# Shaping an antibody against a Nocardia antitoxin-like protein

The target was a Nocardia protein containing an antitoxin Xre/MbcA/ParS-like toxin-binding domain, possibly represented here by a single domain. The binder was an antibody Fv.

Target sequence: MKAFEYISASHGFQESLSIQPNREALWAKAFGVDSLDGMFDMTPVEKAIPLFDAAIRKFNSDPEELRPFLAADDPIGLRGNRGALVKLRKHMDLLGGTISGAVDEA

Starting heavy and light chains: VH: EVQLVQSGAEVKKPGSSVKVSCKASGYIFIFSNISWVRQAPGQGLEWMGEISILFDVPYYAQKFQGRVTITADESTSTAYMELSSLRSEDTAVYYCARRLGRRGRSYYWGQGTLVTVSS VL: NFMLTQPHSVSESPGKTVTISCTRSSGSINSKLLQWYQQRPGSAPTTVIYRGSNRASGVPDRFSGSIDSSSNSASLTISGLKTEDEADYYCQSLDVDIYITVFGGGTKLTVL

Co-folded model of the target and the binder:
Amino acid sequence: MKAFEYISASHGFQESLSIQPNREALWAKAFGVDSLDGMFDMTPVEKAIPLFDAAIRKFNSDPEELRPFLAADDPIGLRGNRGALVKLRKHMDLLGGTISGAVDEA
Amino acid sequence: EVQLVQSGAEVKKPGSSVKVSCKASGYIFIFSNISWVRQAPGQGLEWMGEISILFDVPYYAQKFQGRVTITADESTSTAYMELSSLRSEDTAVYYCARRLGRRGRSYYWGQGTLVTVSS
Amino acid sequence: NFMLTQPHSVSESPGKTVTISCTRSSGSINSKLLQWYQQRPGSAPTTVIYRGSNRASGVPDRFSGSIDSSSNSASLTISGLKTEDEADYYCQSLDVDIYITVFGGGTKLTVL
């Protein structure tokens, strides 16, 4: 399982967001990378947000490019995965700070 | 500081339902999963299921599939576990726990909620 | 699914060493997904060891964890046993592919 590590500027929260193995391929494709591993390294939120925004747009502009990477048993589909990215982007924008990863959680 | 504060003890009759709440504070609620674990008197820990808050996806142990519903409310930072069709063997302490990714998927535990099912 | 099997109870005298085993029934035991919890009467469990051998914050270094791949088991070892170590101990693992969490049956440690 992979995780993104987030440290907020506001309140200094230190969080680890786990990504299920069956979602790794979909999110990597949305971000336009071969793997989520090491996409970010203490990256300021303001530099990460454009990458999140591009991934989010791809769900609307190129859903058929993404669909082969959606796990058959994913209960939330492409729309639910886009929604998760939107939530992350919103929290990071509000709280600032840095993001790292993905890293191997276990 | 992280806190998981659960609702108070309940006494229920067989055939009814119980809904236990777990209010989280001190961290960003959507960034962790919340698990539910119960312990009958004198017995061991029994995992019931968990919810991914970010994805709003619950996962259930096979034993509880069909009787348990795990939900979360992001606006109040509160998770819920509802167990239906209660029997006397459902008498237990019910814990919520936050899964700590940085610590190899270990748990941070709430204080527990005693649910007593008696005729 | 797999089971984690622990002895029902163990006992030992103060100052001695005790080892609590945790054997996985099927599939290979994975140290990165193996935790140990301590539970005192009337309290919630607390983490003692995570990822097979790492002590949680505030846990004395007389507590240690290890993995034996050949017996497909984990061990929690407590040296210099103290009366406050008297508690129930649980191992726990996770199948990350299907999100099934498994607890061992628990071991009651008595310090005589």
């Amino acid at each position: 399982m992979k995780a993104f590590e987030y440290i907020s500027a506001s309140h200094g929260f230190q969080e680890s967001l786990s990504i299920q193995p069956n979602r790794e391929a979909l999110w990597a494709k949305a971000f336009g990378v071969d793997s989520l591993d090491g996409m970010f390294d203490m990256t300021p939120v303001e530099k990460a947000i454009p990458l999140f925004d591009a991934a989010i747009r791809k769900f609307n502009s190129d859903p058929e490019e993404l669909r082969p990477f959606l796990a058959a048993d994913d209960p939330i589909g492409l729309r639910g995965n886009r929604g998760a990215l939107v939530k992350l982007r919103k929290h990071m924008d509000l709280l600032g700070g840095t993001i790292s990863g993905a890293v191997d959680e276990a | 500081e992280v806190q998981l504060v659960q609702s108070g003890a309940e006494v229920k009759k067989p055939g009814s339902s119980v809904k236990v709440s777990c209010k989280a504070s001190g961290y960003i609620f959507i960034f962790s999963n919340i698990s539910w674990v119960r312990q009958a008197p004198g017995q061991g820990l029994e995992w019931m299921g968990e919810i991914s808050i970010l994805f709003d996806v619950p996962y259930y142990a096979q034993k509880f599939q069909g009787r348990v519903t795990i939900t979360a409310d992001e606006s109040t930072s509160t998770a819920y576990m509802e167990l239906s069709s209660l029997r006397s063997e459902d008498t237990a302490v019910y814990y919520c726990a936050r899964r700590l990714g940085r610590r190899g998927r270990s748990y941070y535990w709430g204080q527990g909620t005693l649910v007593t099912v008696s005729s | 699914n797999f089971m984690l099997t622990q002895p029902h109870s163990v006992s030992e005298s103060p100052g001695k060493t005790v080892t609590i085993s945790c054997t996985r029934s099927s599939g290979s035991i994975n140290s990165k997904l193996l935790q140990w919890y301590q539970q005192r009467p009337g309290s919630a469990p607390t983490t003692v060891i995570y990822r097979g051998s790492n002590r949680a914050s505030g846990v004395p270094d007389r507590f240690s964890g290890s993995i034996d791949s050949s017996s497909n088991s984990a061990s929690l070892t407590i040296s210099g046993l103290k009366t406050e170590d008297e508690a129930d101990y649980y191992c726990q693992s996770l199948d990350v592919d299907i999100y099934i969490t498994v607890f061992g049956g628990g071991t009651k440690l008595t310090v005589l």

The target site combined strands, bearing acidic Glu5, Glu15 and Glu105, with neighboring helices and loops. Tyr6, Phe13, Leu17, Trp27 and Leu88 supplied hydrophobic surface. Heavy CDR-H1 and CDR-H2 lay across strands and helices, CDR-H3 faced the glutamates, and the light chain reached the target's terminal residues.

Numbering ran sequentially along each chain, with binder residues identified as heavy or light. All structures and changes in binding came from computer prediction, and none was measured experimentally. Each candidate was built on and compared with the template, the best design up to that point.

## Heavy Tyr27→Arg and Phe55→Trp

Combining heavy Tyr27→Arg in CDR-H1 with heavy Phe55→Trp in CDR-H2 ranked far worse. The tyrosine had only grazed target Phe13 and Glu15, whereas the phenylalanine had nestled against Arg23, Trp27, Ile76 and Ala84. A larger indole may have crowded that patch, but the candidate could not be placed reliably, leaving the cause uncertain.

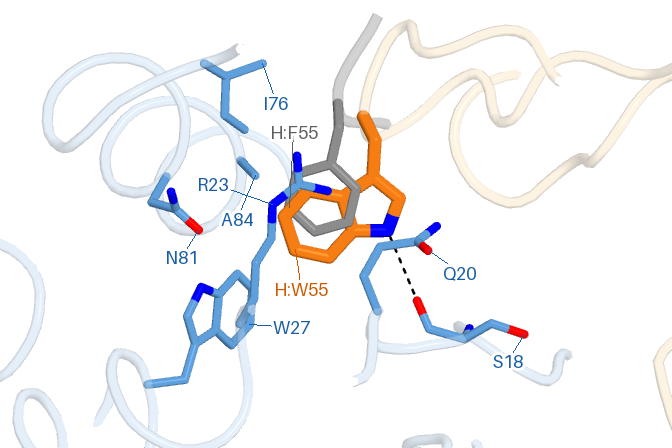
Heavy Phe55→Trp is shown with the old side chain gray, the new one orange, and target residues including Arg23, Trp27 and Ile76 blue. The close-ups each come from a single predicted structure, whose polar contacts are dashed; the description keeps to bonds found in a majority of the models.

## Heavy Ser32→Gly and Leu54→Tyr

With heavy Ser32→Gly and Leu54→Tyr, predicted affinity fell sharply. The serine had brushed target Glu15, while the leucine had sat among Leu17, Ala84, Lys87 and Leu88, where strand met helix. No dependable binding arrangement emerged. Tyrosine may have been too bulky there, or glycine may have loosened CDR-H1.

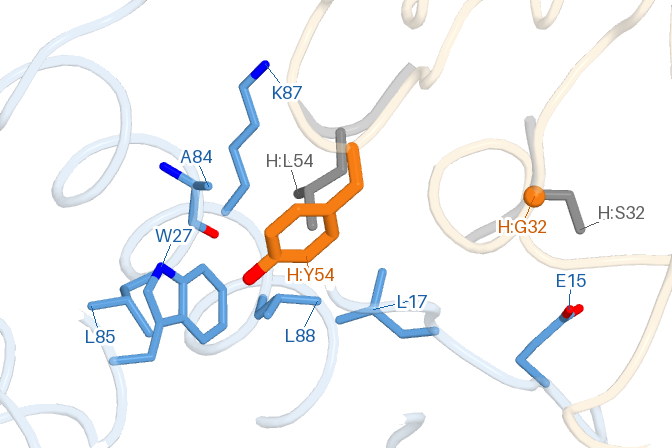
Heavy Leu54→Tyr and Ser32→Gly are overlaid on the earlier pose near target Glu15, Leu17, Ala84 and Leu88.

## Heavy Arg102→Tyr and light Tyr99→His

Heavy Arg102→Tyr in CDR-H3 and light Tyr99→His in CDR-L3 together ranked better. The heavy substitution traded a salt bridge to target Glu5 for glancing contacts with Glu5, Ser16 and Glu105. The histidine lost its predecessor's packing against target Met1 but stayed against Gln20 and added a hydrogen bond to it. Light Arg51 also gained a hydrogen bond to the backbone of target Glu105. These polar contacts may have outweighed the losses, and both substitutions entered the template.

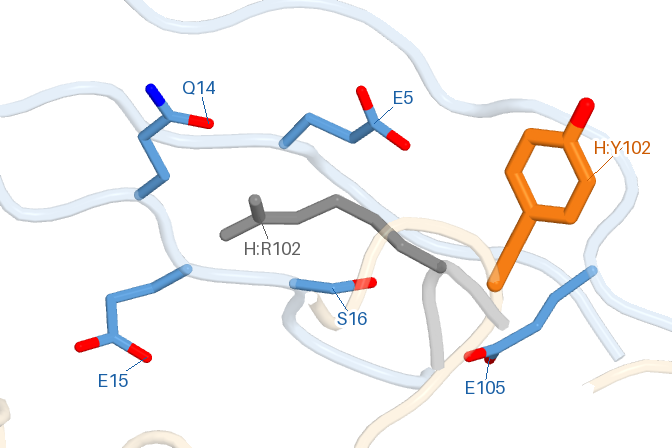
Heavy Arg102→Tyr appears beside target Glu5, Ser16 and Glu105.

## Heavy Asn33→Asp, light Asp97→Tyr and light His99→Tyr

Heavy Asn33→Asp, light Asp97→Tyr and the reversion light His99→Tyr were jointly favored by the calculation. Heavy position 33 made no stable contact before or after, and light position 97 lost a faint touch on target Pro21. Light Tyr99 again lay against target Met1 and Gln20, without the histidine's hydrogen bond, while heavy Arg105 gained one to target Ser18. The contacts offered no clear explanation. All three substitutions were carried forward.

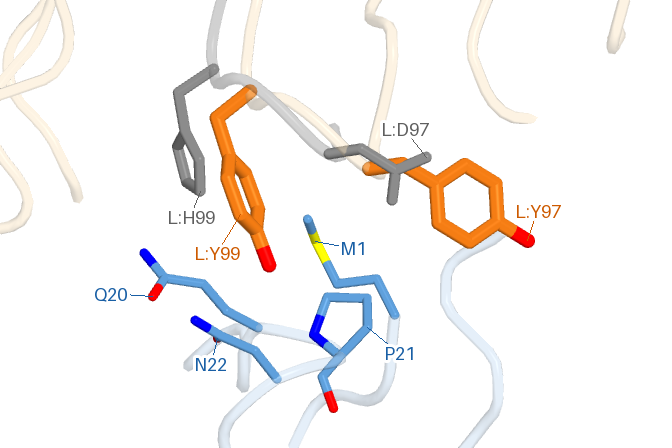
Light His99→Tyr and Asp97→Tyr are drawn with target Met1, Gln20 and Pro21.

## Heavy Ser52→Ala and light Leu94→Phe

After heavy Ser52→Ala in CDR-H2 and light Leu94→Phe in CDR-L3, predicted affinity rose. The heavy position remained without lasting contact, and the light one still only skimmed target Met1. Heavy Tyr102, however, now settled against target Val103 and Glu105, suggesting an indirect effect on loop positioning. This candidate became the template.

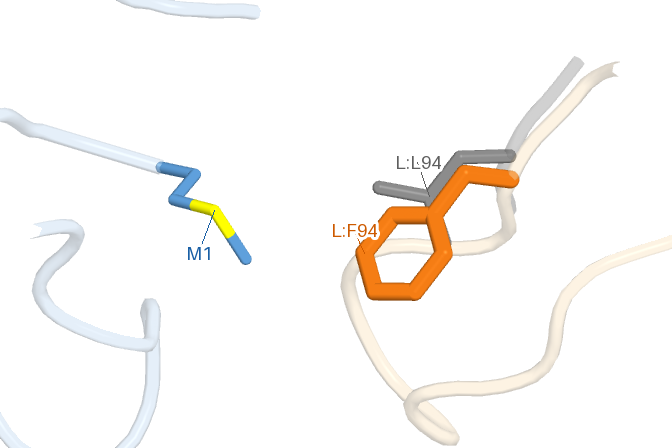
Light Leu94→Phe is shown near target Met1.

## Heavy Tyr59→Leu and Arg103→Glu

The candidate with heavy Tyr59→Leu and Arg103→Glu ranked much lower. In the template, the tyrosine hydrogen-bonded to target Gln20 and the arginine formed a salt bridge with Glu5. Neither replacement held a contact, and heavy Tyr102 and light Val96 lost packing too. Removing the hydroxyl and putting negative charge near a glutamate could both have contributed.

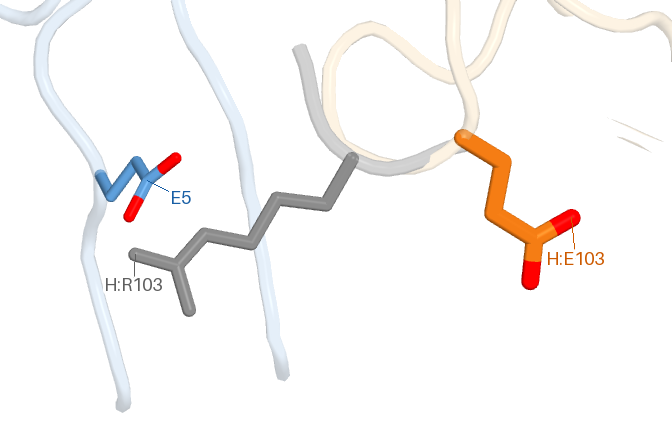
Heavy Arg103→Glu is shown with target Glu5.

## Heavy Ile53→Val and Phe55→Met

Heavy Ile53→Val and Phe55→Met left the ranking about level, so the template stayed. Valine, like isoleucine, just reached target Lys87. Methionine preserved the ring's contacts with target Arg23, Trp27, Ile76 and Ala84, suggesting that this patch needed a well-fitting hydrophobic group but not necessarily an aromatic one.

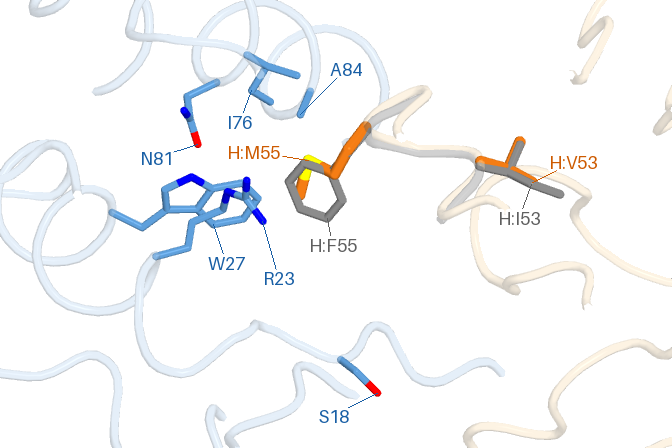
Heavy Phe55→Met and Ile53→Val appear with target Arg23, Trp27, Ile76 and Ala84.

## Heavy Gly104→Gln, heavy Arg105→Lys and light Val96→Ile

With heavy Gly104→Gln, heavy Arg105→Lys and light Val96→Ile, predicted affinity was essentially unchanged, and none was kept. Heavy position 104 had no persistent contact in either form. Lysine retained the salt bridge to target Glu105 and added a hydrogen bond to Ser16, while isoleucine extended valine's packing on Met1 to include Pro21. Conserving charge and hydrophobicity apparently sufficed, with no net benefit from the extra contacts.

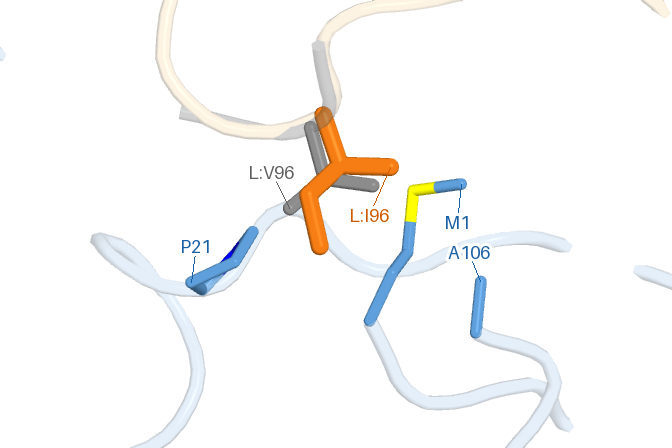
Light Val96→Ile is drawn with target Met1, Pro21 and Ala106.

## Light Lys32→Tyr and Val96→Ile

Pairing light Lys32→Tyr in CDR-L1 with light Val96→Ile ranked worse. Lysine had rested against target Ala106, but tyrosine only brushed Glu105 and Ala106. Isoleucine maintained the contact with target Met1. Since it had also appeared in the preceding neutral candidate, losing the lysine near the target's acidic end was the likelier cause.

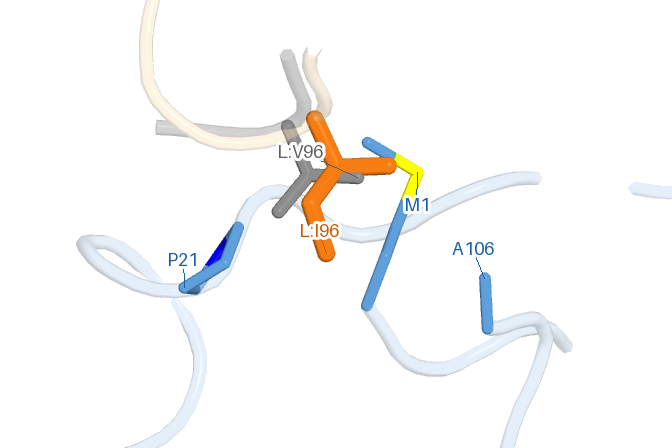
Target Met1, Pro21 and Ala106 are shown around light Val96→Ile.

## Heavy Gly101→Lys and Tyr102→Arg

Heavy Gly101→Lys and Tyr102→Arg were strongly disfavored by the calculation. Lysine leaned on target Ser18, where glycine had grazed Ser16 and Glu105. Arginine recovered the salt bridge to target Glu5 but gave up tyrosine's packing against Val103 and Glu105 and its backbone hydrogen bond to Ser16. Extra positive charge seemingly could not replace a well-seated CDR-H3.

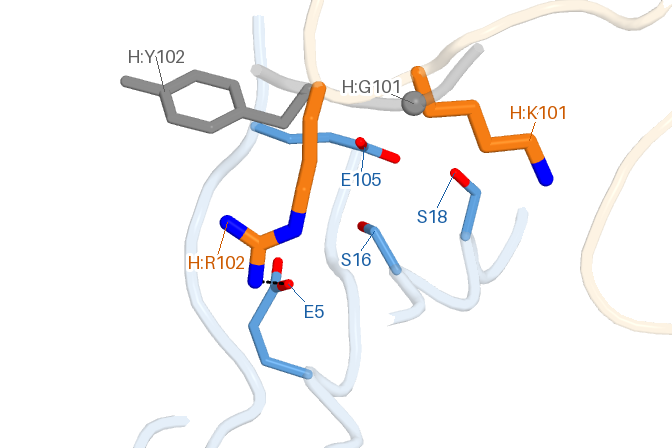
Heavy Tyr102→Arg and Gly101→Lys appear near target Glu5, Ser16, Ser18 and Glu105, with the old binder overlaid on the new pose.

## Heavy Ile53→Asp, Tyr59→Thr and Gly101→Tyr

Introducing heavy Ile53→Asp, Tyr59→Thr and Gly101→Tyr made predicted affinity fall steeply. The isoleucine had lightly touched target Lys87, the glycine had skimmed Ser16 and Glu105, and the original tyrosine had hydrogen-bonded to Gln20. Threonine may have been too short for that bond, or the new ring too large for CDR-H3, but the modelled complex was too uncertain to tell.

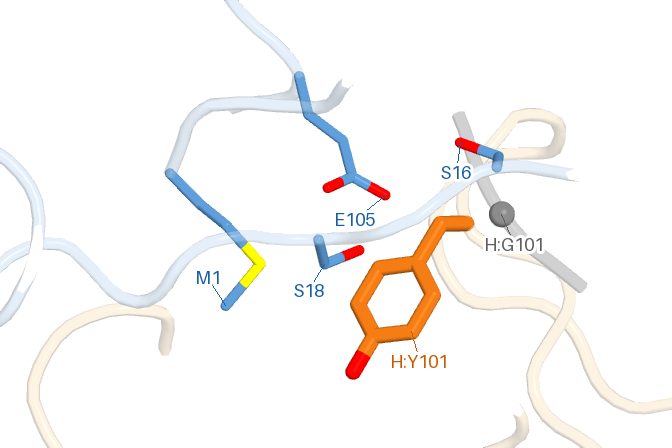
Heavy Gly101→Tyr is superimposed on the earlier pose beside target Ser16, Ser18 and Glu105.

## Heavy Tyr27→Asn and Ile30→Glu

The CDR-H1 pair heavy Tyr27→Asn and Ile30→Glu ranked far lower and yielded no trustworthy placement. The tyrosine had been marginal to the interface, while the isoleucine had lain against target Lys87 and His91. Although glutamate might seem a natural partner for lysine, this helical surface may have preferred nonpolar packing. An effect of losing the tyrosine could not be excluded.

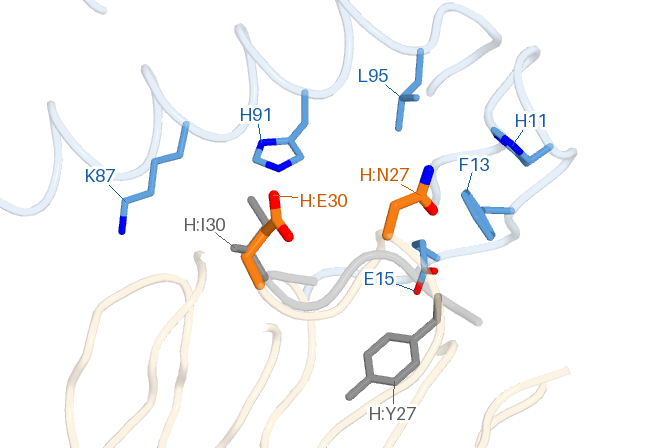
Heavy Tyr27→Asn and Ile30→Glu are overlaid on the earlier pose near target Phe13, Glu15, Lys87 and His91.

## Heavy Ile28→Pro and light Ile29→Phe

Heavy Ile28→Pro with light Ile29→Phe was disfavored by the calculation. Heavy Ile28 had packed against target Tyr6, Phe13, Glu15, His91 and Leu95, and its backbone had hydrogen-bonded to Glu15. Proline, which lacks an amide hydrogen, lost that bond and the contacts with Tyr6 and His91. Heavy Ile30 also left target Lys87, and heavy Tyr59 lost its bond to Gln20. Light position 29 made no regular contact either way, making proline the more plausible cause.

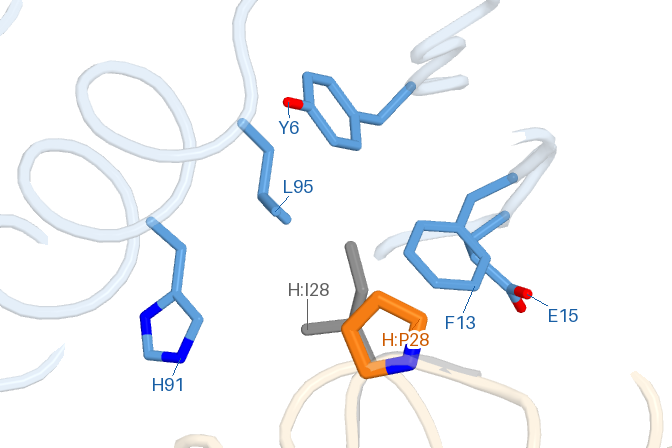
Heavy Ile28→Pro is shown among target Tyr6, Phe13, Glu15, His91 and Leu95.

## Heavy Phe31→Gly and light Tyr99→Lys

With heavy Phe31→Gly and light Tyr99→Lys, the design ranked much worse. The phenyl ring had covered target Tyr6, Glu15, Leu17 and Leu88, whereas glycine scarcely reached Ser16 and Leu17, probably leaving hydrophobic surface unfilled. Lysine kept contact with target Gln20 but not Met1. Heavy Leu54 separated from target Leu17 and heavy Tyr59 lost its hydrogen bond, suggesting a wider disturbance.

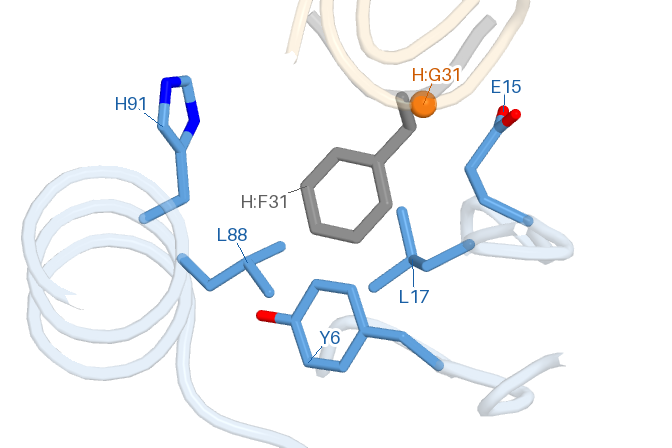
Heavy Phe31→Gly appears with target Tyr6, Glu15, Leu17 and Leu88.

## Heavy Leu54→Asn and light Tyr99→Ser

Heavy Leu54→Asn and light Tyr99→Ser brought a large fall in predicted affinity. Asparagine gained a hydrogen bond to the backbone of target Ala84 but lost packing against Lys87 and Leu88. Serine replaced tyrosine's packing on target Met1 and Gln20 with a hydrogen bond to Gln20. Heavy Tyr59 and Tyr102 also lost contacts. The new bonds apparently did not repay the lost packing.

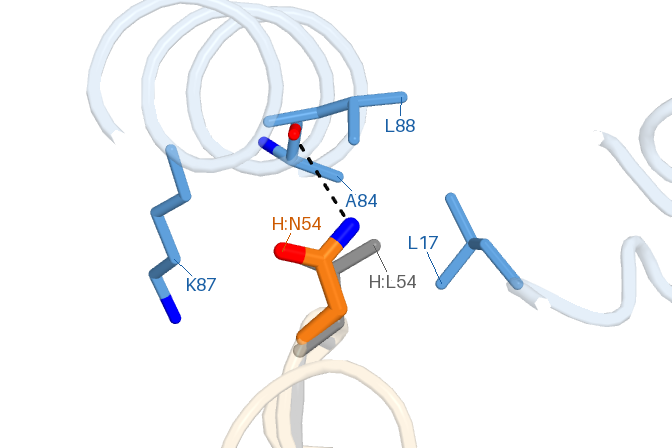
Heavy Leu54→Asn is drawn among target Leu17, Ala84, Lys87 and Leu88.

## Heavy Ile28→Tyr and light Leu33→Lys

The combination of heavy Ile28→Tyr and light Leu33→Lys ranked far below the template. Of isoleucine's broad contacts, tyrosine retained only target Phe13, suggesting that its ring did not fit. Lysine still met target Ala106, as leucine had. Elsewhere, heavy Tyr59 lost its hydrogen bond, and light Tyr99 left target Met1 while gaining a bond to Asn22.

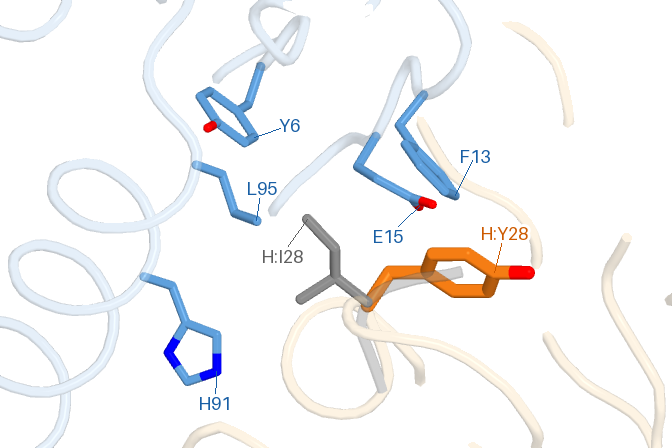
Heavy Ile28→Tyr is shown near target Tyr6, Phe13, Glu15, His91 and Leu95.

## Heavy Leu54→Arg and Tyr102→Arg

Heavy Leu54→Arg together with Tyr102→Arg was heavily disfavored by the calculation. These substitutions removed the leucine beside target Leu17 and Leu88 and the ring against Val103 and Glu105. A long, charged side chain probably suited the leucine's hydrophobic surroundings poorly, although no reliable complex was available to support this.

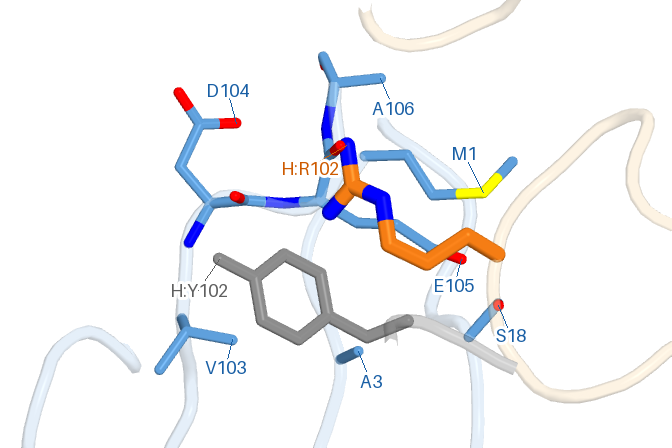
Heavy Tyr102→Arg is superimposed on the earlier pose near target Val103, Asp104 and Glu105.

## The resulting design and what the target favored

The best design was the template established by heavy Ser52→Ala and light Leu94→Phe, which also carried heavy Asn33→Asp, heavy Arg102→Tyr and light Asp97→Tyr. It ranked far better than the start and had a confidently predicted interface, in which light Tyr97 rested against target Pro21.

Final sequences: VH: EVQLVQSGAEVKKPGSSVKVSCKASGYIFIFSDISWVRQAPGQGLEWMGEIAILFDVPYYAQKFQGRVTITADESTSTAYMELSSLRSEDTAVYYCARRLGYRGRSYYWGQGTLVTVSS VL: NFMLTQPHSVSESPGKTVTISCTRSSGSINSKLLQWYQQRPGSAPTTVIYRGSNRASGVPDRFSGSIDSSSNSASLTISGLKTEDEADYYCQSFDVYIYITVFGGGTKLTVL

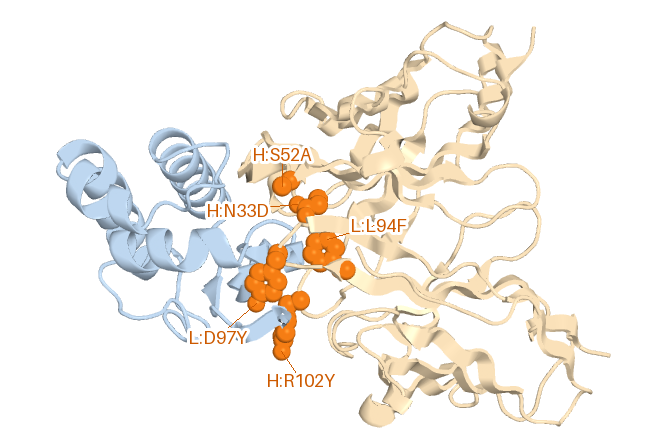
The final complex is shown with the target pale blue, the binder pale orange, and side chains differing from the start as orange spheres.

The predictions favored a hydrophobic core across the target's strands and helices: branched aliphatic side chains at heavy 28, 30 and 54, phenylalanine at heavy 31, and phenylalanine or methionine at heavy 55. Around it, they favored heavy Tyr59 hydrogen-bonding to target Gln20 and heavy Tyr102 lying against Val103 and Glu105. Positive residues at heavy 98, 103 and 105 paired with target Glu15, Glu5 and Glu105, respectively. Light Lys32, Val96 and Tyr99 covered the target's termini.

Because substitutions came in groups, individual preferences remained inferences. The predictions argued against enlarging, hollowing out or adding polarity to the core, reversing the charge facing target Glu5, and sacrificing close packing for an extra salt bridge or hydrogen bond.